Binder notes: a three-helix minibinder against the PgbA N-terminal domain

The target is the N-terminal domain-containing form of plasminogen-binding protein PgbA, from a hydrothermal vent metagenome; the sequence may be one domain of a larger protein.

Target sequence: MRNILFISLLSYFFTSSLMAGFYPSSQTSEVKSFNGNKITLTKPFSHKGMSGIVIHNFGSELQGISNYIIYEGGHNAITVGFEPIVHQELPAVKPKVRVKDKIIGGYLYNNILLLAPDADTYKKITSSAQKNWIHPDLYAMFLSKIGNQIPTKFNLLKFASEYQVGLIYIVEKGKGVLYDPISARYISSTKLSGLPSKGQFPFYMRLGKIDSGWFSRDAKGTYYNTVGNLR

The site combines several surfaces. A helix offers D137, L138, M141, S144 and K145, with E162 and Y163 on another helical stretch. Strands contribute residues such as I65, K102, N132 and I134, and loops add H87, E89, Y107, H135, Q164 and the R206–G208 segment. It is a mixed surface, with greasy patches beside charged side chains and exposed backbone.

The binder is an 80-residue minibinder whose first and third helices face the target. Structures and binding outcomes alike are computed estimates, and only experiments could confirm them. Each round below starts from the running best, beginning with this design.

Starting binder: GDRLVEAFEEVHEAARELAKNGRYDEFEEAAESARKDVLKAFKKDGGGMSEDEVIDLLYQLVKIYRNQYKNIAEAIKDES

Predicted complex (target, then binder):
Amino acid sequence: MRNILFISLLSYFFTSSLMAGFYPSSQTSEVKSFNGNKITLTKPFSHKGMSGIVIHNFGSELQGISNYIIYEGGHNAITVGFEPIVHQELPAVKPKVRVKDKIIGGYLYNNILLLAPDADTYKKITSSAQKNWIHPDLYAMFLSKIGNQIPTKFNLLKFASEYQVGLIYIVEKGKGVLYDPISARYISSTKLSGLPSKGQFPFYMRLGKIDSGWFSRDAKGTYYNTVGNLR
Amino acid sequence: GDRLVEAFEEVHEAARELAKNGRYDEFEEAAESARKDVLKAFKKDGGGMSEDEVIDLLYQLVKIYRNQYKNIAEAIKDES
């Protein structure tokens, strides 16, 4: 019993460490300097294309998001000119970025929407990592609400804004990729085996055809072409 | 599908309002209060889901906002 438990703990930690390379974690840095929309970071982040927030301390423990950023590699980031996600605990405020402002990269990366071709693939991926997996049924209901029929970069950003999604895990042919809806960048990739040759259009969901007229125009396509066209 | 989508949107807006006011310990109660209406809408508009799957999806709305709060609070606390 004791030796089996020790081996299980080692396997768990070792497995988690090996998977950290595909899934970036929340990371912190600071503003070293800035010029216009360009920020120099004190520390680099792990994955080019990661989005993040610049946090400003207004004194007396008052804090707010001064900017959203995209990590460009090395010590470089750029600010983005929109507020993609609203937070009650950390209201967006619009002062200029300041030196020594805290930067948090990947602050919602535990909240992941999974787009998969079928139920088996969904189950395999969600069981392989401890994440807050947002079921594609919620995204399907959102698409129905806004009258859209397939994933687009725009409606993924809108969904992420309303449902606090940091990453979209997208199953492509032979691989899984992580897409950051704020930066519109593909930031990580891993090989996948055993994928079906076809999938549910527009993606795996448990909802059948919704009687609201969501598919009233007879939208057609295949799973892999639908997610491939996001690129 | 319209009735089910509307029921979930109402729960989503209730969860947003709780989060807006910092009432994070009330999310499960809000989901339970919505359970009857969501299941009624499911019976009229349901797709290929079971009742258990619909209820699980309802509680995912709660989990989304709880994890948002937890992630932000932990990130700020570690680096402040």

E53L in the binder is expected to lower affinity for the target. Position 53 is near the start of helix 3, where the glutamate packs on the target's R206. Leucine still packs there, but M49 loses its own contact with R206 and N67 loses N132. A likely reason is charge: leucine cannot offer the arginine a negative partner. The starting design stays the running best.

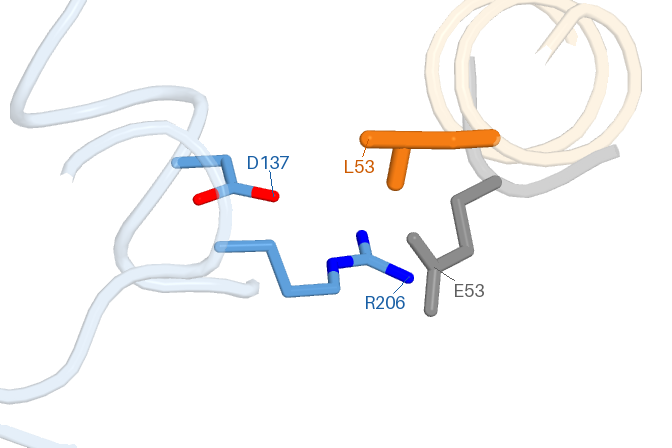
Close-up of E53L, with the old side chain in gray, the new one in orange and the target's D137 and R206 in blue. Throughout, dashed lines are the polar contacts of just the one model drawn; the description keeps to bonds found in a majority of the models.

If K20R and Y24E go ahead together, the running best is predicted to be matched as a binder of the target. K20, at the end of helix 1, packs on the target's Q88, and arginine hardly reaches it. Y24, in the following loop, hydrogen-bonds to E89, whereas the new glutamate sets like charge near it. New packing by Q60 on L138 and I72 on L90 may offset this. The pair is not carried forward.

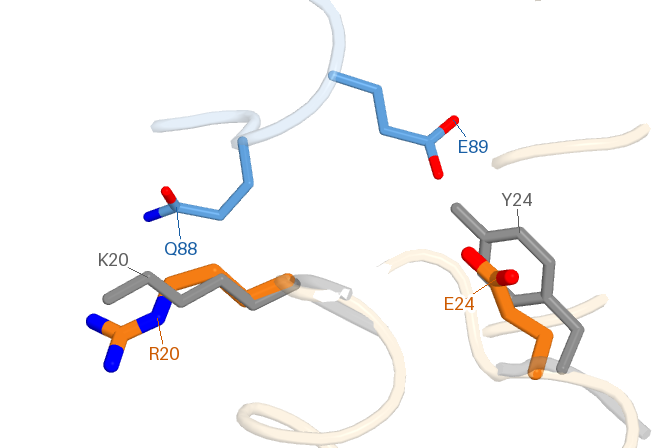
Close-up of K20R and Y24E, with the target's Q88 and E89.

Bearing the F8L and E53K substitutions, the binder is predicted to bind the target far less strongly. F8 sits on helix 1 against the target's M141, and E53 packs on R206. With both changed, the model no longer settles on a dependable placement, so there are no new contacts to read. Lysine near R206 puts two positive charges together, a plausible cause, but the smaller side chain at position 8 may matter too. The running best is unchanged.

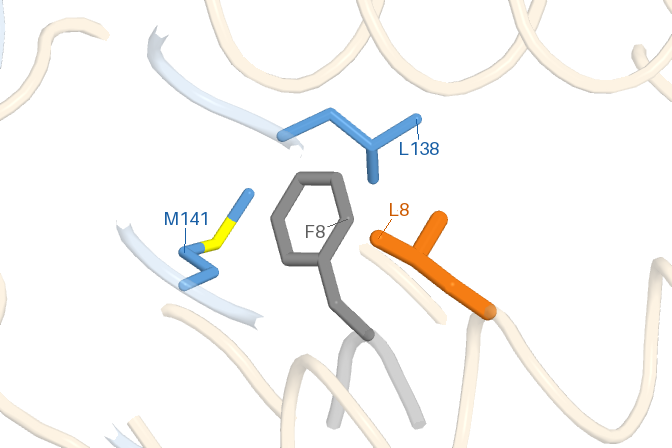
Close-up of F8L, with the target's L138 and M141.

With S80I, binding is predicted to hold steady. S80 is the last residue of the chain and has no steady contact with the target. Isoleucine packs on the target's Q63, while N67 loses its packing on N132 and Q68 its packing on Q164. The small greasy gain at the tail is probably balanced by those losses. The serine stays.

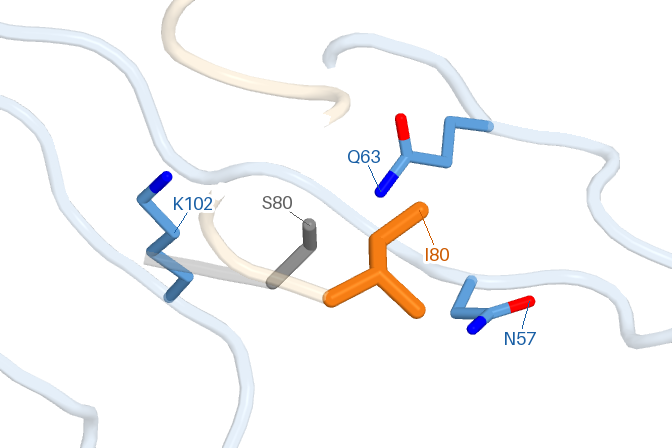
Close-up of S80I, with the target's N57, Q63 and K102.

The short version for G48P: likely better binding. Position 48 is in the loop leading into helix 3, where glycine only grazes the target's R206 and L207. Proline packs on L207 and G208, and F8 and Q60 both gain packing on L138. Proline is bulkier and stiffer than glycine, which may help this loop hold its place. G48P is carried forward, and the design that has it becomes the running best.

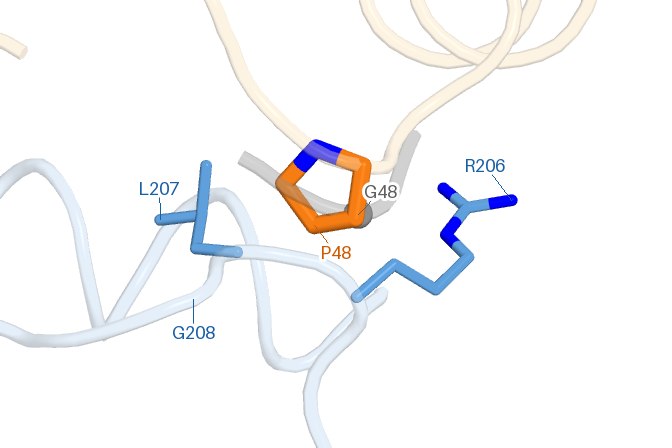
Close-up of G48P, with the target's R206, L207 and G208.

As long as Q68I is included, the binder is predicted to underperform the running best. Q68, on the target-facing side of helix 3, packs on the target's L108 and Q164. Isoleucine keeps Q164 but loses L108, and the neighboring I64 also loses Q164. A greasy side chain is probably a poorer match than an amide for the polar Q164. The glutamine stays.

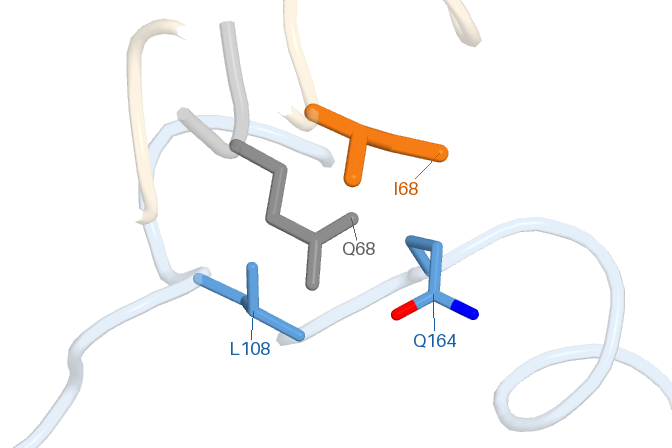
Close-up of Q68I, with the target's L108 and Q164.

M49Y and N67H in the binder are together expected to lower affinity for the target by a wide margin. M49, in the loop before helix 3, packs on the target's D137 and R206; tyrosine keeps both and adds M141 and L207. N67, midway along helix 3, packs on N132, and so does histidine. The listed contacts look no poorer, so they do not explain the drop, and the pair cannot be untangled. Neither is kept.

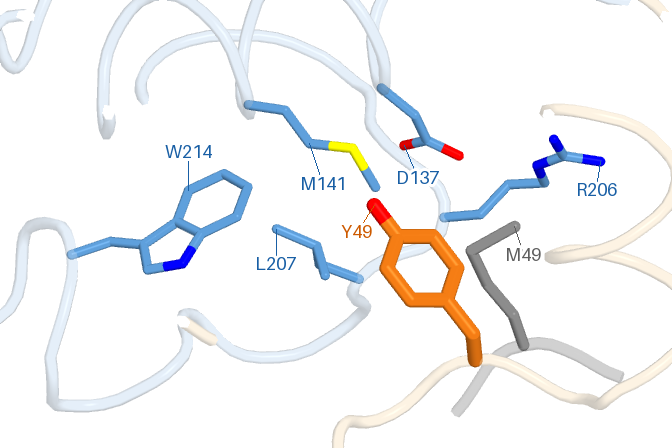
Close-up of M49Y, with the target's D137, M141, R206, L207 and W214.

If I64L goes ahead, the running best is predicted to be matched as a binder of the target. I64, in helix 3, packs on the target's I134, Y163 and Q164. Leucine keeps the first two and trades Q164 for N111, while N67 loses its packing on N132. The two side chains are alike in size and greasiness, which fits the flat result. Isoleucine stays in the running best.

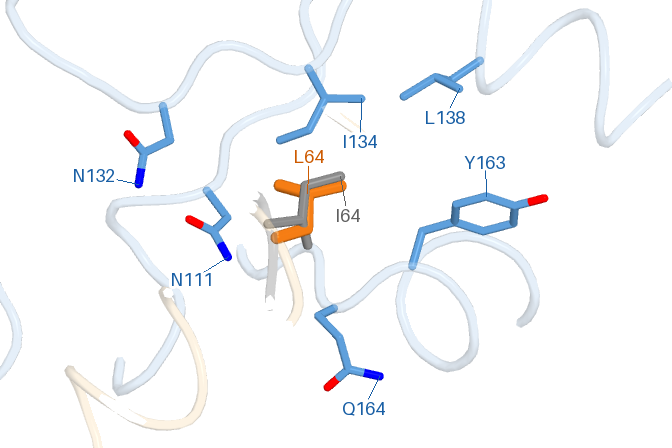
Close-up of I64L, with the target's N111, N132, I134, L138, Y163 and Q164.

Bearing the M49Y and I72W substitutions, the binder is predicted to bind the target less strongly. Here tyrosine at 49 swaps D137 and R206 on the target for L207. I72, toward the end of helix 3, packs on Y107, and tryptophan spreads over I55, Q63, L90 and Y107. The wider contact at 72 does not rescue the pair, perhaps because so large a side chain is hard to fit. The running best keeps M49 and I72.

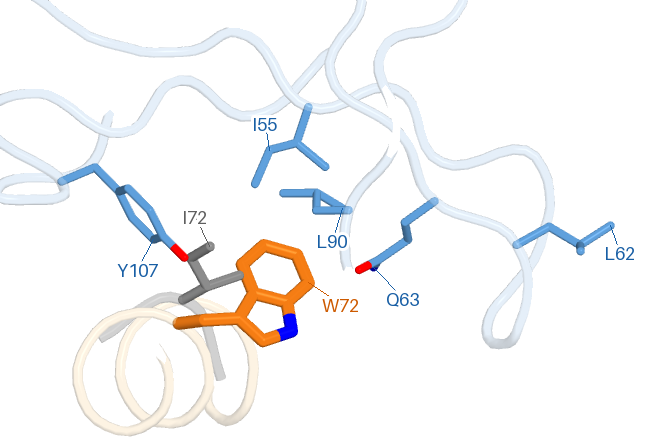
Close-up of I72W, with the target's I55, L62, Q63, L90 and Y107.

With D56E and L57D, binding is predicted to improve. D56, near the start of helix 3, has no steady contact with the target, while L57 packs on D137, L138 and M141. After the change, E56 and D57 both form salt bridges with the target's R206. D57 gives up L138 and M141 and sits close to the like-charged D137. The attraction to the arginine probably outweighs these costs, though the two changes are not separated. Both are carried forward into a new running best.

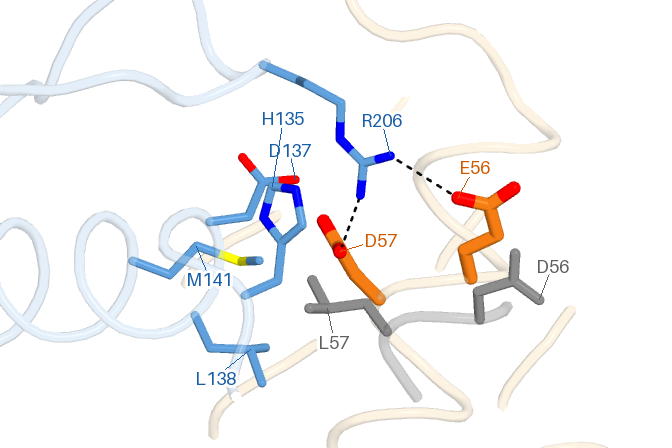
Close-up of D56E and L57D, with the target's H135, D137, L138, M141 and R206.

The short version for E56W and D78I: likely worse binding. E56 makes the salt bridge with the target's R206; tryptophan drops it and packs on H135 instead. D78, near the tail, has no steady contact before or after. Q68 gains a hydrogen bond to H87 and packs on it, but that is not enough. Losing a negative charge beside an arginine is the likeliest cost. E56 and D78 stay.

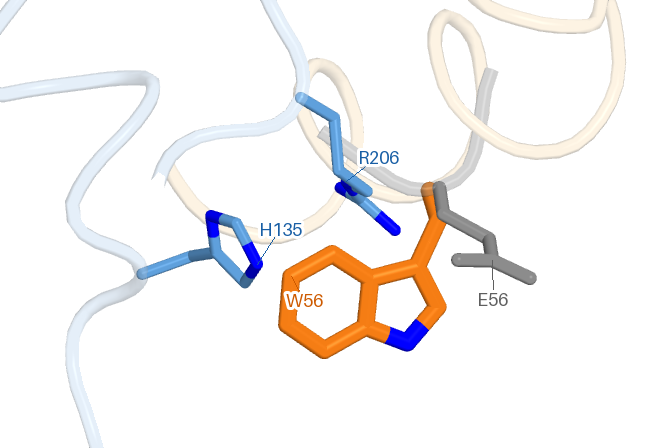
Close-up of E56W, with the target's H135 and R206.

As long as Y65F and I72Y are included, the binder is predicted to outbind the running best. Y65, in the middle of helix 3, hydrogen-bonds to the backbone of the target's E162, and phenylalanine barely meets that residue. I72 packs on H87 and L108; tyrosine packs on I65, H87 and L90. The whole pose shifts, with N71 gaining L108 and I76 gaining Q63 and G64, while Q60 loses packing on H135. Tyrosine's larger aromatic surface may account for part of the gain, but the two changes are not tested apart. Both join the running best.

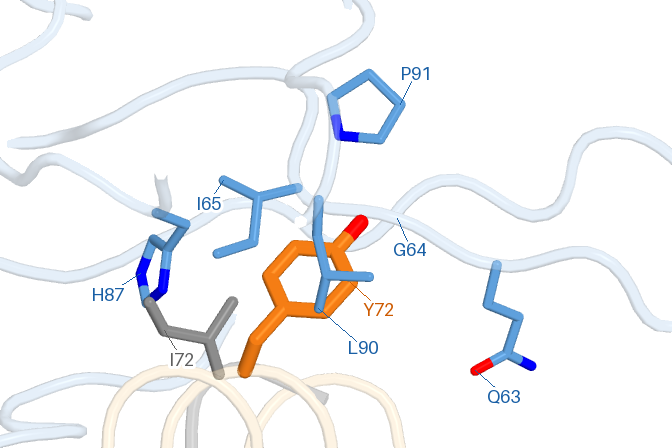
Close-up of I72Y, with the old binder laid onto the new pose and the target's Q63, G64, I65, H87, L90 and P91.

E53R in the binder is expected to lower affinity for the target severely. The glutamate at 53 packs on the target's R206. With arginine there, the model gives no dependable placement of the binder, so no contact can be described. Two arginines facing each other would repel, which is the simplest explanation. E53 stays in the running best.

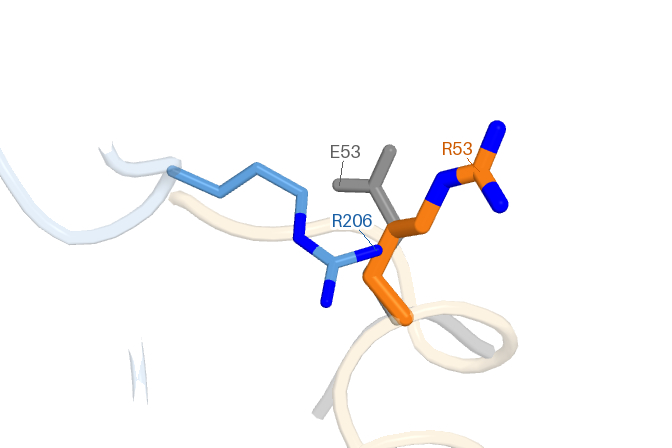
Close-up of E53R, with the target's R206.

If Q60E and A75W go ahead, the running best is predicted to remain the better binder of the target. Q60, in helix 3, hydrogen-bonds to the backbone of the target's W133 and H135 and packs on L138; glutamate keeps only the packing. A75, near the helix's end, packs on Y107, and tryptophan adds H87, I104 and L108, while N71 loses L108. The lost hydrogen bonds may cost more than the extra aromatic surface returns. Neither substitution is adopted.

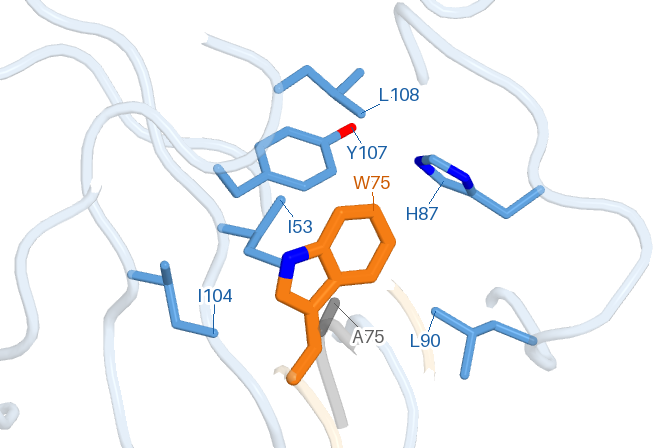
Close-up of A75W, with the target's I53, H87, L90, I104, Y107 and L108.

Bearing the G47L and E79D substitutions, the binder is predicted to bind the target less strongly. G47 is in the loop before helix 3 and only brushes the target's I210; leucine has no steady contact. E79, at the tail, has none either way. Y72 gains packing on G64 and a side-chain hydrogen bond to the backbone of I65, but P48 loses L207 and G208. A bulky leucine beside the proline may disturb the loop. The running best is unchanged.

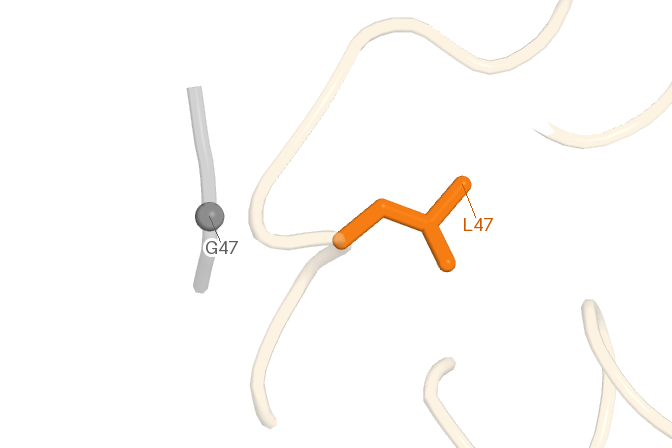
Close-up of G47L, with the old binder laid onto the new pose; no target residue is close enough to be drawn.

With E9D and Q60N, binding is predicted to improve. E9, on helix 1, has a salt bridge with the target's K145, and aspartate preserves it. Q60 hydrogen-bonds to the backbone of W133 and H135 and packs on L138, and asparagine does the same. Elsewhere H12 gains a hydrogen bond to the backbone of E162 and packs on that residue, L61 gains L138, and I76 loses G64. The shorter side chains may let the helices settle closer, but the contacts do not say which change helps. Both are carried forward.

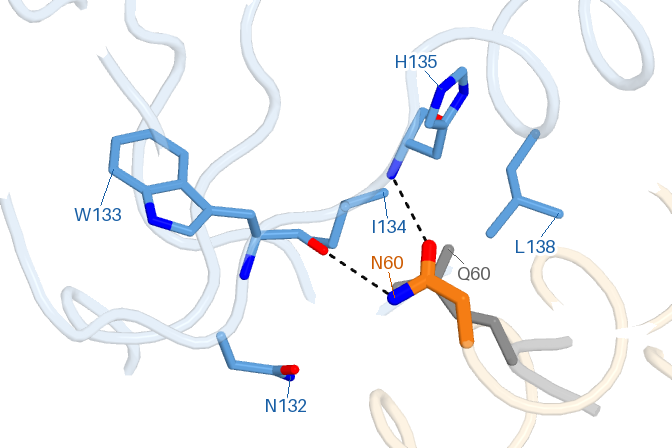
Close-up of Q60N, with the target's N132, W133, I134, H135 and L138.

The short version for A34H and K63S: likely no change. A34, on helix 2, has no steady contact with the target, and neither does histidine. K63, in helix 3, barely meets N132, whereas serine hydrogen-bonds to it through both side chain and backbone. Y72 also gains a hydrogen bond to the backbone of Q63. These polar gains may be too small to register. The running best keeps A34 and K63.

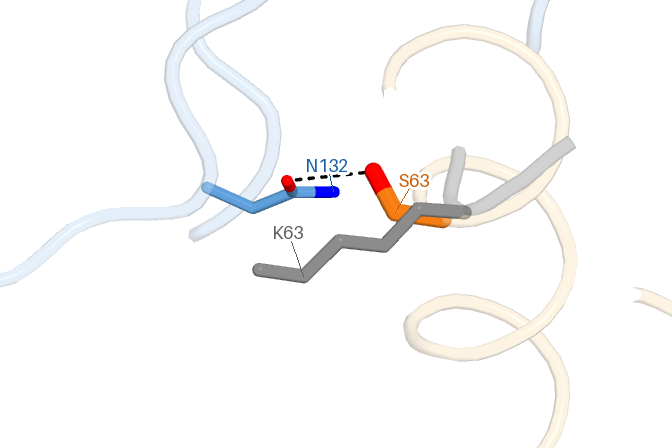
Close-up of K63S, with the target's N132.

As long as L4F is included, the binder is predicted to underperform the running best by a wide margin. L4, near the start of helix 1, packs on the target's M141, and phenylalanine does too. N67 gains a hydrogen bond to N111, while V5 loses packing on S144. These small shifts do not account for so large a drop; the bulkier ring may crowd the site. Leucine stays.

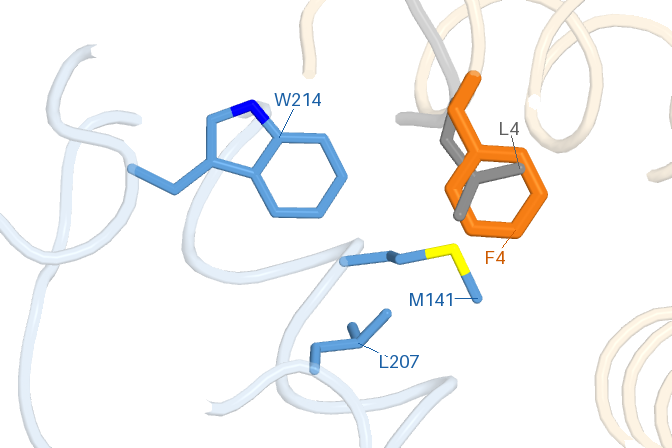
Close-up of L4F, with the target's M141, L207 and W214.

The overall best is therefore the design that carries E9D, G48P, D56E, L57D, Q60N, Y65F and I72Y. It is predicted to bind far better than the starting design.

Final binder: GDRLVEAFDEVHEAARELAKNGRYDEFEEAAESARKDVLKAFKKDGGPMSEDEVIEDLYNLVKIFRNQYKNYAEAIKDES

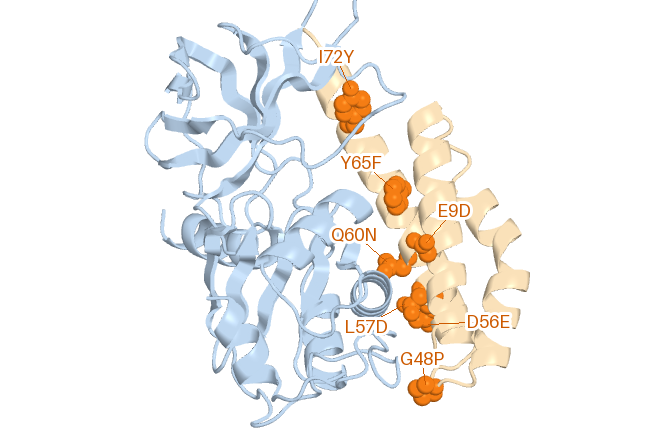
The whole final complex, with the target in pale blue, the binder in pale orange and the side chains that differ from the start as orange spheres.

What this target wants, as far as the predictions go, is a binder that matches each part of a mixed surface. Around the target's R206, they favor acids at the start of helix 3. E53 is the best-supported case: leucine alone is worse and arginine alone far worse, so positive charge is the thing to avoid there. E56 and D57 appear to help as a pair, and replacing E56 with tryptophan, alongside D78I, goes badly.

On helix 1, L4 and F8 supply greasy contact with M141 and L138. Leucine is clearly preferred to phenylalanine at 4, while the case for F8 is less certain because F8L is tried only with E53K. An acid at 9 pairs with K145, and either length keeps that salt bridge.

In the loop, proline at 48 is favored on its own evidence. Glycine at 47 seems worth keeping, though G47L is tested only alongside E79D. M49 also looks best left alone, since tyrosine appears in two losing pairs.

Farther along helix 3, position 60 wants a side-chain amide that reaches the backbone of W133 and H135, with asparagine in the best design and glutamate in a losing pair. Q68 should stay polar, beside H87 and Q164. Position 72 seems to favor tyrosine over isoleucine, but larger is not automatically better, as tryptophan appears in a losing pair. Position 64 accepts isoleucine or leucine. Changes at 20 and 24 together, at 34 and 63 together, or at 80 alone make little predicted difference, so effort is better spent on the loop and the two target-facing helices.